# Recognition of an acylphosphatase by a nanobody

The target was an acylphosphatase from Alphaproteobacteria.

Target sequence: MSETRRVFRITVRGRVQGVGFRAFVAREAGRLALAGWARNCDDGAVEIVAAGPQGALQALVEAARRGPPAGRVDDLRAEETNEAALVERRGDLEF

Starting nanobody, numbered sequentially rather than by an antibody scheme: QWQLVESGGGLVQAGGSLRLSCTASGFTISNFAVGWYRQTAGNEREWVAWIAIDGVAYYADSVKGRFTISRDNAKNTVYLQMNSLKPEDTAVYYCAAVRAIRGRGRNLEYWGQGTPVTVSS

Backbone model:
């Protein structure tokens, strides 16, 4: 495990399901060399777990706050977590 | 055999400039995002700058406006232009080329050996 690798859980609320949000996140994660997944939550949120270097994770948070053109982000929470989050639940869209 | 080699470090007076290079051999850097990190004795490595595969750049707050990261995929090289250098920028600078391994939650990382930078007051 690289000492620079971190894991973030990012929860996004607003008009974020049905607007291409997960696909947008997967494309941004690919640009940033992050590994992880995104899923639609039953309460309407999108949950993202991503692993990689701190700078790439910060960039993903910034991209997620903007979101895809059809979406609207009303709230975004990001928290550092650990490697278990990557495997405890497989998301709808892996990257 | 792959390598990632930093160059361009040295001694410079405060207010001066240096340009660091990070050149890949044995693999194609255009398939990787690349970051610069720095480390002082007794401390953990600190992220400095990141350039995405598509060339969009990101910076730590401590270097915004002073440092510029860029990539030249034809030369298999990433650069860090460091302007307005301060004594607190003194560190060993490392580049890392990073690519995610899809479906495994892992990253493929290649690290350089480091190039020392000393900024004198």
């Amino acid at each position: 495990m690289s000492e620079t690798r971190r894991v973030f859980r990012i929860t996004v609320r607003g008009r974020v399901q049905g607007v291409g949000f997960r696909a947008f996140v997967a494309r941004e994660a690919g640009r940033l060399a992050l590994a992880g997944w995104a899923r639609n939550c039953d309460d309407g949120a999108v949950e993202i777990v991503a692993a990689g270097p701190q700078g790439a994770l910060q960039a993903l948070v910034e991209a997620a706050r903007r979101g895809p053109p059809a979406g609207r982000v009303d709230d975004l929470r990001a928290e550092e977590t650990n490697e278990a989050a990557l495997v405890e639940r497989r998301g709808d869209l892996e990257f | 055999q792959w390598q990632l080699v930093e160059s361009g470090g040295g001694l410079v007076q405060a207010g001066g400039s240096l340009r660091l290079s990070c050149t890949a051999s044995g693999f194609t850097i255009s398939n990787f995002a690349v970051g610069w990190y720095r480390q002082t004795a007794g401390n953990e490595r600190e992220w400095v700058a990141w350039i995405a595969i598509d060339g969009v750049a990101y910076y730590a707050d401590s270097v915004k406006g002073r440092f510029t990261i860029s990539r030249d995929n034809a030369k298999n090289t990433v650069y860090l232009q460091m302007n307005s250098l301060k004594p607190e920028d003194t560190a060993v600078y490392y580049c890392a080329a990073v690519r995610a391994i899809r479906g495994r939650g892992r990253n493929l990382e290649y690290w350089g050996q480091g190039t020392p930078v000393t900024v004198s007051s």

Every structure and every effect on binding described here was computed, not measured.

## The CDR3 loop and the CDR2 tyrosine

The first step, R102W, replaced an arginine in the binder's CDR3 that only grazed target Glu94 and Phe95. The substitution left the predicted hold on the target looser than that of the starting design. The variant could not be placed reliably, so the cause is uncertain, although a positive charge near Glu94 may have been useful even without close contact. Arg102 was kept.

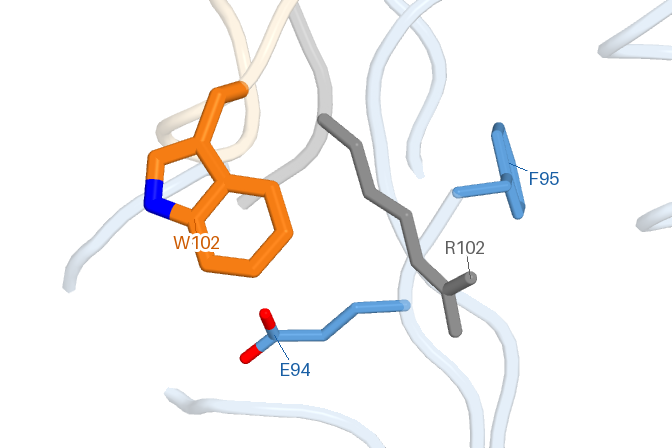
R102W laid onto the earlier pose, with the old side chain in gray, the new one in orange, and target Glu94 and Phe95 in blue. In every panel, a dashed line is a polar contact in that particular model; a bond that most other predictions lack is treated as absent in the text.

G105F put an aromatic ring on a CDR3 glycine whose backbone formed a hydrogen bond with target Arg5. With G105F, the modelled hold tightened, and the variant became the best design so far. Phe105 kept the hydrogen bond and packed against target Ala35, Gly36, Trp37, Leu86 and Glu94. Elsewhere, binder Trp50 gained contact with target Gly55, while binder Ala100 lost target Ala35. The ring probably helped by covering a largely nonpolar patch that glycine, having no side chain, left open.

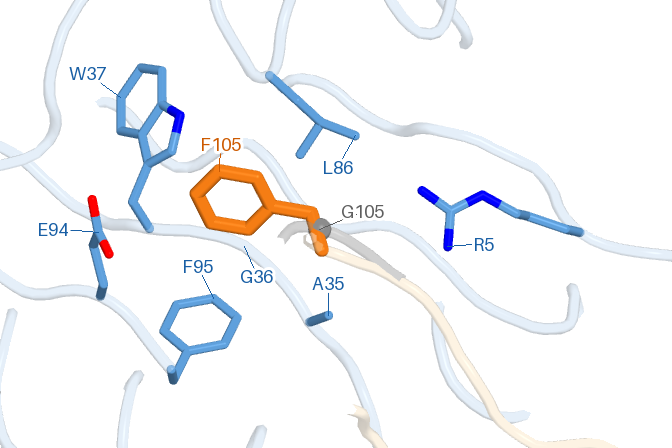
G105F among target Arg5, Ala35, Gly36, Trp37, Leu86, Glu94 and Phe95.

In CDR2, Y58V shortened a tyrosine that lay against the target's helical residues Leu32 and Ala59. In the prediction, this variant looked like a worse binder than the best design so far, and it was dropped. No dependable binding geometry emerged. Valine is hydrophobic, but it was probably too short to cover the same surface.

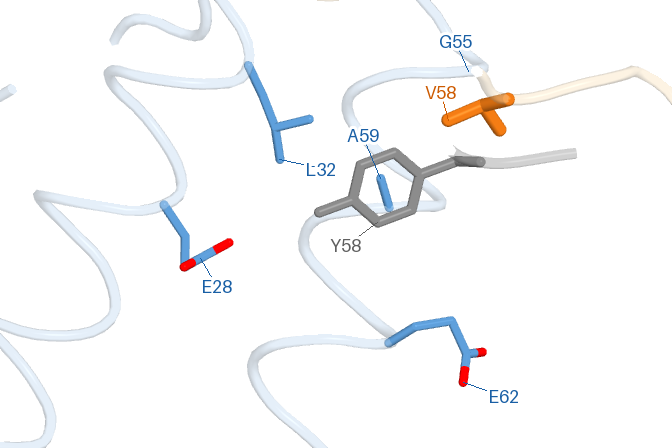
Y58V near target Glu28, Leu32, Gly55, Ala59 and Glu62.

The next step combined N107L and E109Q in CDR3. Binder Asn107 had formed hydrogen bonds with target Arg5 and the backbone of target Ala33, while binder Glu109 sat near the like charge of target Glu3. Computed binding came out stronger than for the best design so far, and both substitutions were carried forward.

Leu107 rested on target Ala35, and Gln109 just brushed target Ser2, Glu3 and Pro53. Binder Arg104 gained a salt bridge to target Glu94, and binder Trp111 moved its contact from target Thr4 to Glu3. Nonpolar packing, relief of charge repulsion and the new ion pair may all have contributed, but neither substitution was tried alone.

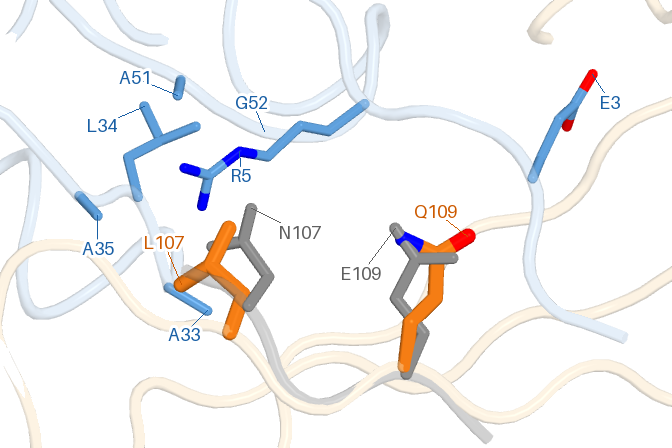
N107L and E109Q with target Glu3, Arg5, Ala33, Leu34, Ala35, Ala51 and Gly52.

F105N and L107W then changed both the binder ring lying on the patch around target Trp37 and the leucine resting on target Ala35. The pair left the predicted hold far looser than in the best design so far and was discarded. The binder found no convincing position on the target. Asparagine may have given up the ring's packing, tryptophan may have crowded its site, or both.

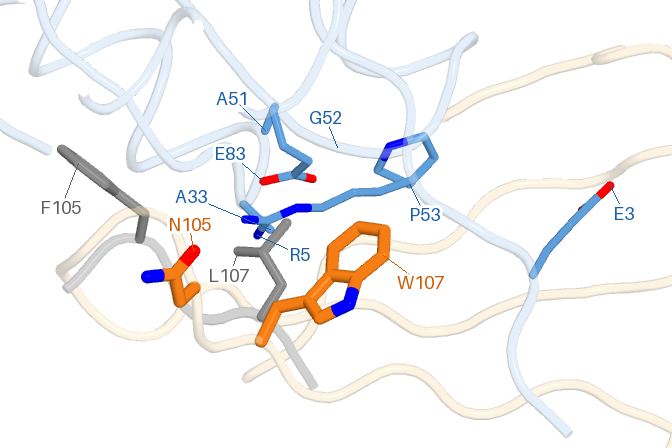
F105N and L107W laid onto the earlier pose, near target Glu3, Arg5, Ala33, Pro53 and Glu83.

## CDR2 and the helix around target Arg31

V56W enlarged a CDR2 valine that leaned on target Arg31, and the accompanying Q109N shortened the glutamine at the fringe of target Ser2, Glu3 and Pro53. With the two together, the modelled hold loosened greatly, and neither was kept. The complex was too uncertain to supply new contacts. Crowding beside Arg31 is plausible, but the effects of the two substitutions could not be separated.

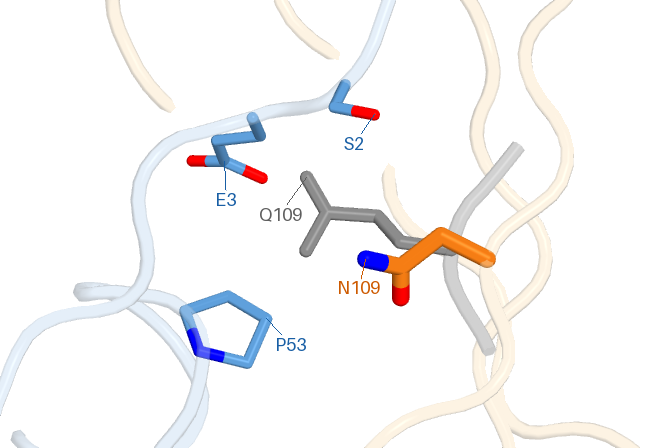
Q109N beside target Ser2, Glu3 and Pro53.

A33L came together with Y58R. The binder's Ala33, in CDR1, lightly touched target Arg31, Leu32 and Ala33. Binder Tyr58 lay on target Leu32 and Ala59 and, in this design, also formed a hydrogen bond with target Arg31. The variant looked like a far worse binder than the best design so far in the prediction, and was set aside. Its placement was unresolved. An arginine at position 58 could have repelled Arg31 while sacrificing aromatic packing, and the leucine may have lacked room.

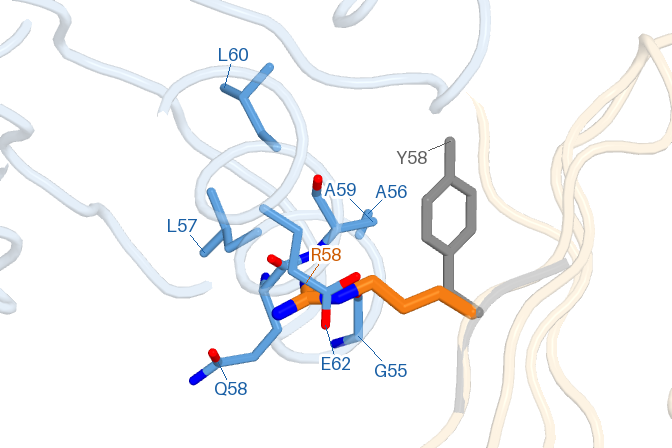
Y58R laid onto the earlier pose, beside target residues Gly55 to Leu60 and Glu62.

D54T and R106S each removed a charge from the binder. Asp54 in CDR2 packed against target Arg31 and formed a salt bridge with it, whereas Arg106 in CDR3 made only glancing contact with target Arg5 and Ala35. Predicted binding came out much weaker than for the best design so far, so both original residues stayed. There was no trustworthy structure to inspect. Loss of the salt bridge is the more obvious suspect, since threonine cannot balance arginine's charge, but R106S may have contributed.

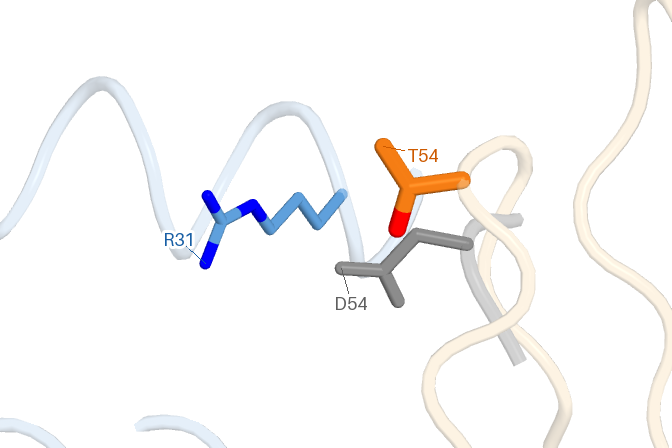
D54T next to target Arg31.

## Side chains facing target Glu94 and Leu32

R104Y exchanged the CDR3 arginine that formed a salt bridge with target Glu94 for a neutral aromatic residue. It left the computed hold looser than in the best design so far, and Arg104 was retained. Tyr104 made no lasting contact with the target, and binder Trp50 lost its packing on target Gly55. The position apparently gave up an ion pair and gained nothing in return.

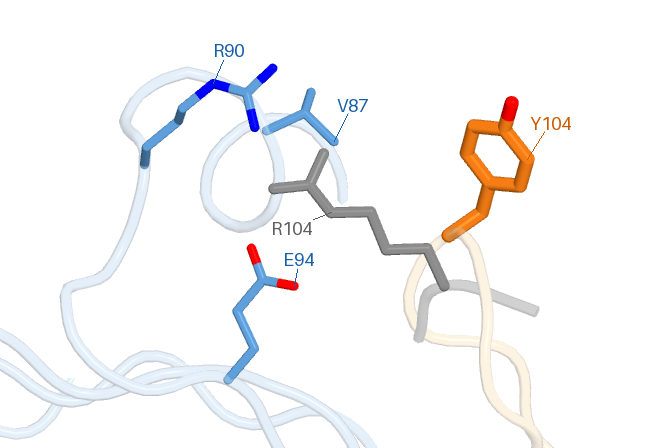
R104Y near target Val87, Arg90 and Glu94.

Y58W enlarged the CDR2 ring that lay on target Leu32 and Ala59 and formed a hydrogen bond with target Arg31. With Y58W, the predicted hold loosened sharply, and tyrosine stayed. The variant had no well-defined bound arrangement. Taken with the valine and arginine variants, this suggested that the site suited tyrosine's particular size and perhaps its hydroxyl, and that aromatic character alone was not enough.

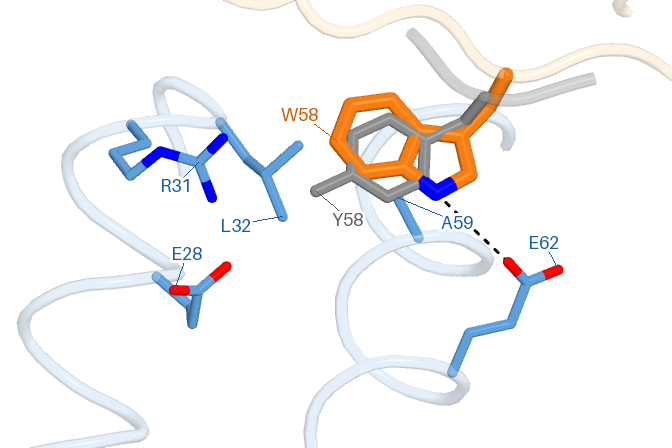
Y58W among target Glu28, Arg31, Leu32, Ala59 and Glu62.

F105G restored the starting glycine, removing the ring that packed against target Ala35, Gly36, Trp37, Leu86 and Glu94. As modelled, the variant looked like a far worse binder than the best design so far and was rejected. The backbone hydrogen bond to target Arg5 survived, but binder Arg104 lost its salt bridge and binder Trp50 lost target Gly55. Binder Leu107 traded target Ala35 for Arg5 and Gly52, and binder Ala100 met target Ala33. The ring therefore seemed to position its neighbours as well as bury surface itself.

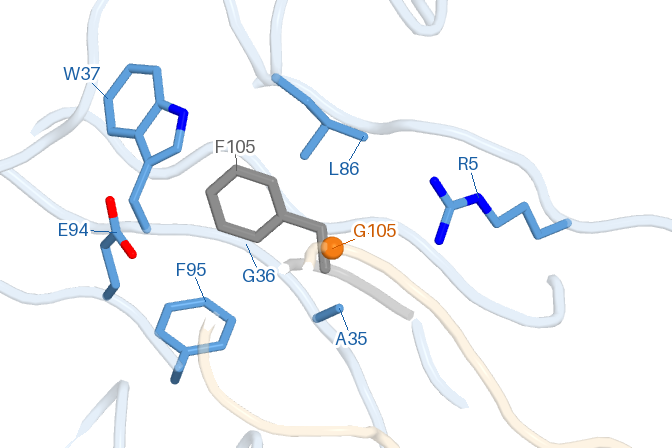
F105G with target Arg5, Ala35, Gly36, Trp37, Leu86, Glu94 and Phe95.

R104L and F105I placed aliphatic side chains where the binder had its salt bridge to target Glu94 and its ring on the patch around target Trp37. Computed binding came out far weaker than for the best design so far, and the pair was dropped. Leu104 found no steady partner. Ile105 kept the backbone bond to target Arg5 and touched target Leu86 and Arg90, but missed the strand from Ala35 to Trp37, and neighbouring contacts rearranged. Hydrophobicity apparently could not stand in for a flat ring, although the lost salt bridge may explain part of the decline.

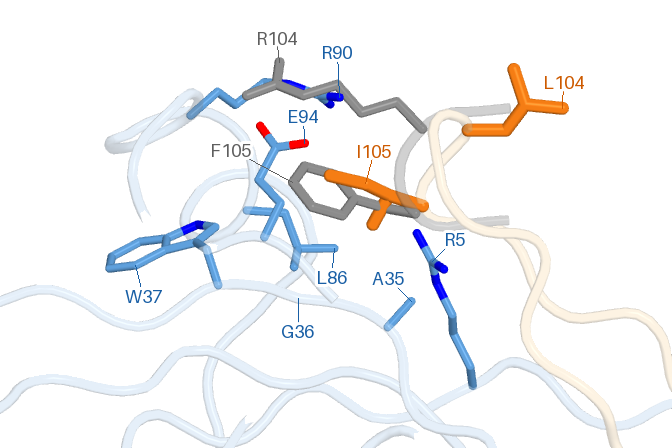
R104L and F105I with target Arg5, Ala35, Gly36, Trp37, Leu86, Arg90 and Glu94.

## The rim and the core of the interface

Q109K introduced a positive charge where the binder's glutamine skimmed target Ser2, Glu3 and Pro53. It left the predicted hold far looser than in the best design so far and was not adopted. No reliable complex was obtained. Lysine might have been expected to pair with Glu3, and the sparse contacts at this position do not explain so large a loss.

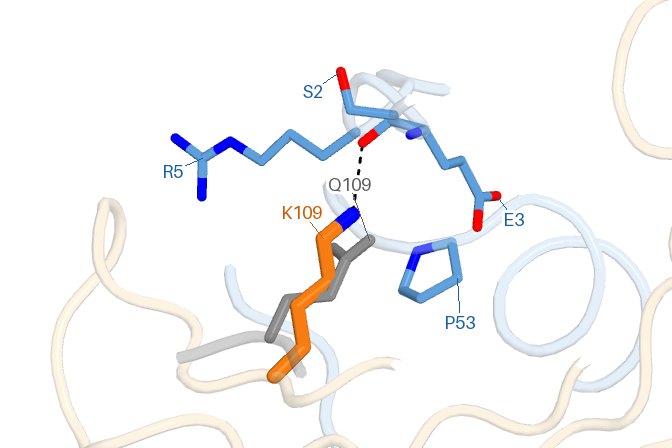
Q109K near target Ser2, Glu3, Arg5 and Pro53.

I53D in CDR2 was paired with R99W in CDR3. Binder Ile53 shared a backbone-to-backbone hydrogen bond with target Arg31, and binder Arg99 scarcely reached target Ala33. With these substitutions, the modelled hold loosened greatly, and both were discarded. The binder's position was left in doubt. A backbone bond needs no particular side chain, so the changes in charge and bulk may instead have disturbed the shape of either loop.

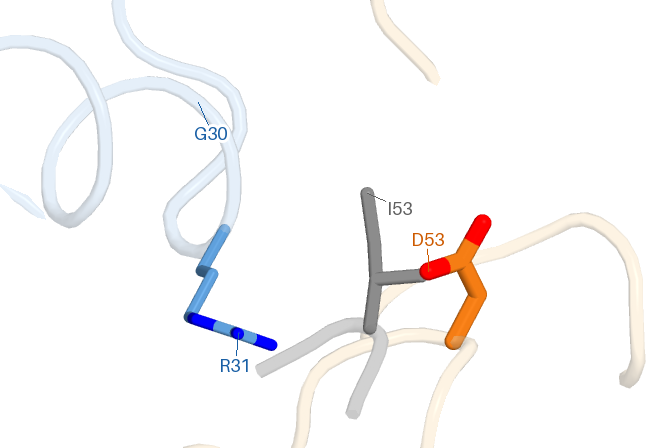
I53D beside target Gly30 and Arg31.

V34L lengthened a CDR1 valine that had no steady contact with the target, while Q109S trimmed the glutamine bordering target Ser2, Glu3 and Pro53. The variant looked, by prediction, like a better binder than the best design so far and took its place. Neither Leu34 nor Ser109 of the binder touched the target consistently, so direct contacts do not explain the gain. An indirect effect on the nanobody's own packing or loop shape is possible.

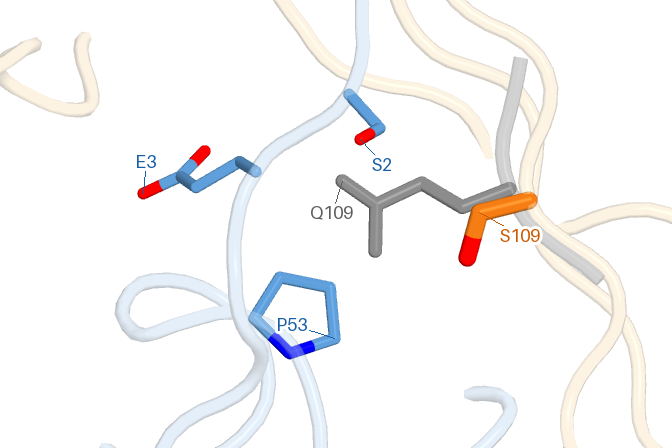
Q109S with target Ser2, Glu3 and Pro53.

F105R put a long, charged side chain in place of the ring on target Ala35, Gly36, Trp37, Leu86 and Glu94. Predicted binding came out much weaker than for the best design so far, and Phe105 remained. Arg105 kept the backbone bond to target Arg5, formed hydrogen bonds with the backbones of target Leu86 and Arg89, and made a salt bridge to target Glu94, which binder Arg104 lost. The ion pair had thus only changed hands, and the added polar bonds, which compete with water, probably could not repay the lost packing.

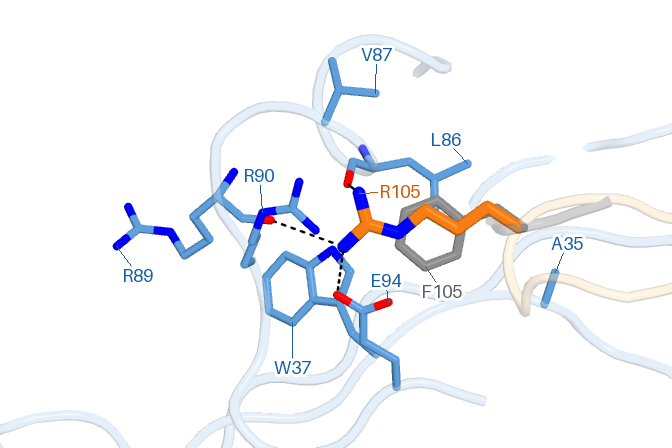
F105R among target Ala35, Trp37, Leu86, Val87, Arg89, Arg90 and Glu94.

A52Q lengthened a small CDR2 residue that sat directly against target Arg31. It left the computed hold far looser than in the best design so far, and alanine was kept. The variant could not be positioned with confidence. Glutamine probably lacked room where binder residues 52 to 54 closed around Arg31.

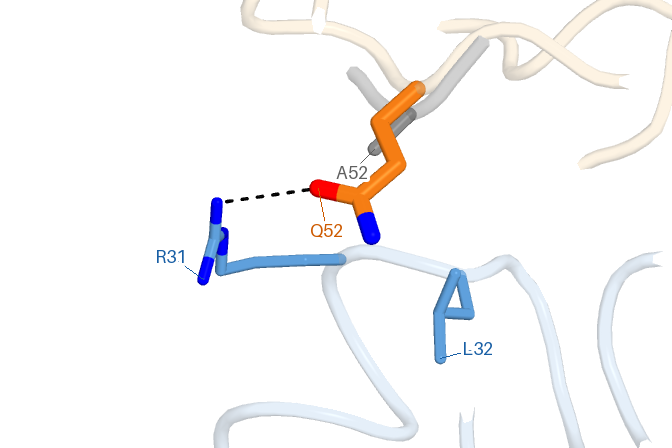
A52Q beside target Arg31 and Leu32.

A33P and F105S altered the CDR1 alanine that lightly touched target Arg31, Leu32 and Ala33, together with the CDR3 ring on the patch around target Trp37. With this pair, the predicted hold loosened greatly, and the variant was rejected. The binder shifted on the target. Its Pro33 just reached target Ala33, and its Ser105 made only a backbone-to-backbone hydrogen bond with target Arg5. Binder Trp50 and Ile53 lost their hydrogen bonds to the backbones of target Leu32 and Arg31, respectively, and binder Arg45 left target Met1. Either the missing ring or proline's constraint on the backbone could have driven the shift.

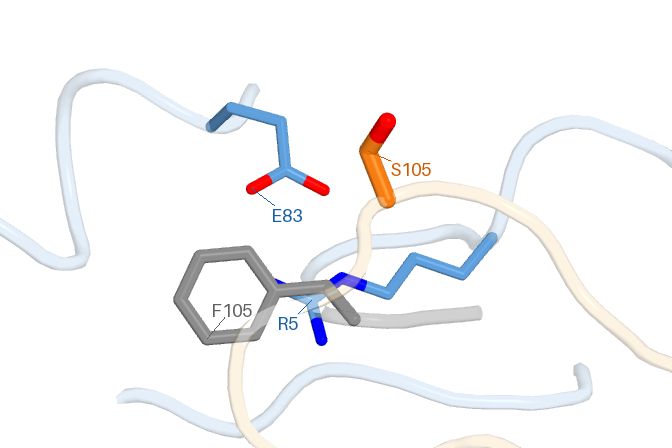
F105S with the old binder laid onto the new pose, near target Arg5 and Glu83.

## What the target asks of a binder

The best design overall came from the step that combined V34L and Q109S. It differed from the starting nanobody by V34L, G105F, N107L and E109S, and was predicted to bind far better, with a confidently modelled interface.

Final sequence: QWQLVESGGGLVQAGGSLRLSCTASGFTISNFALGWYRQTAGNEREWVAWIAIDGVAYYADSVKGRFTISRDNAKNTVYLQMNSLKPEDTAVYYCAAVRAIRGRFRLLSYWGQGTPVTVSS

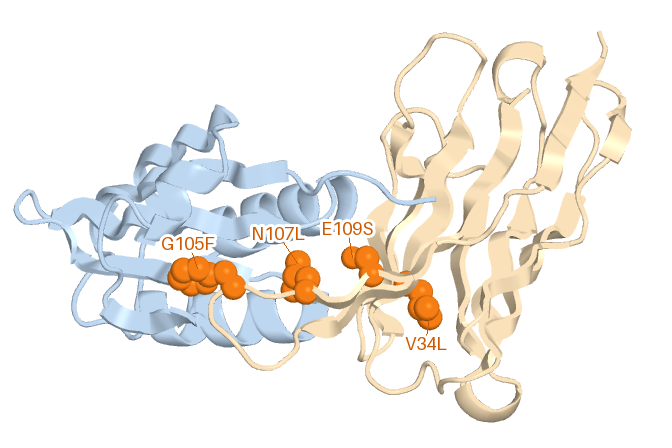
The whole final complex, with the target in pale blue, the binder in pale orange and the side chains that differ from the start as orange spheres.

The predictions favored a binder anchored in two regions. In CDR3, they favored phenylalanine at position 105, covering the target strand from Ala35 to Trp37 along with Leu86 and Glu94. Beside it, an arginine at 104 paired with target Glu94, and a leucine at 107 packed on target Leu34 and Ala35, although the leucine's own contribution was never isolated.

In CDR2, they favored a close fit around target Arg31: a small alanine at 52, a backbone hydrogen bond from Ile53, an aspartate at 54 for the salt bridge, and a tyrosine at 58 that also covered target Leu32 and Ala59. Binder Trp47 and Trp50 added packing around target Gly55 but were never varied. The small, neutral Ser109 at the binder's rim was favored in company with its Leu34.

The computed results argued against exchanging the ring at 105 for a small, branched or charged residue, removing the charge at 104, enlarging position 52, or replacing Tyr58 with something smaller or bulkier. They also disfavored tryptophan at 102 and lysine at 109, a reminder that a position with little target contact is not necessarily free to change.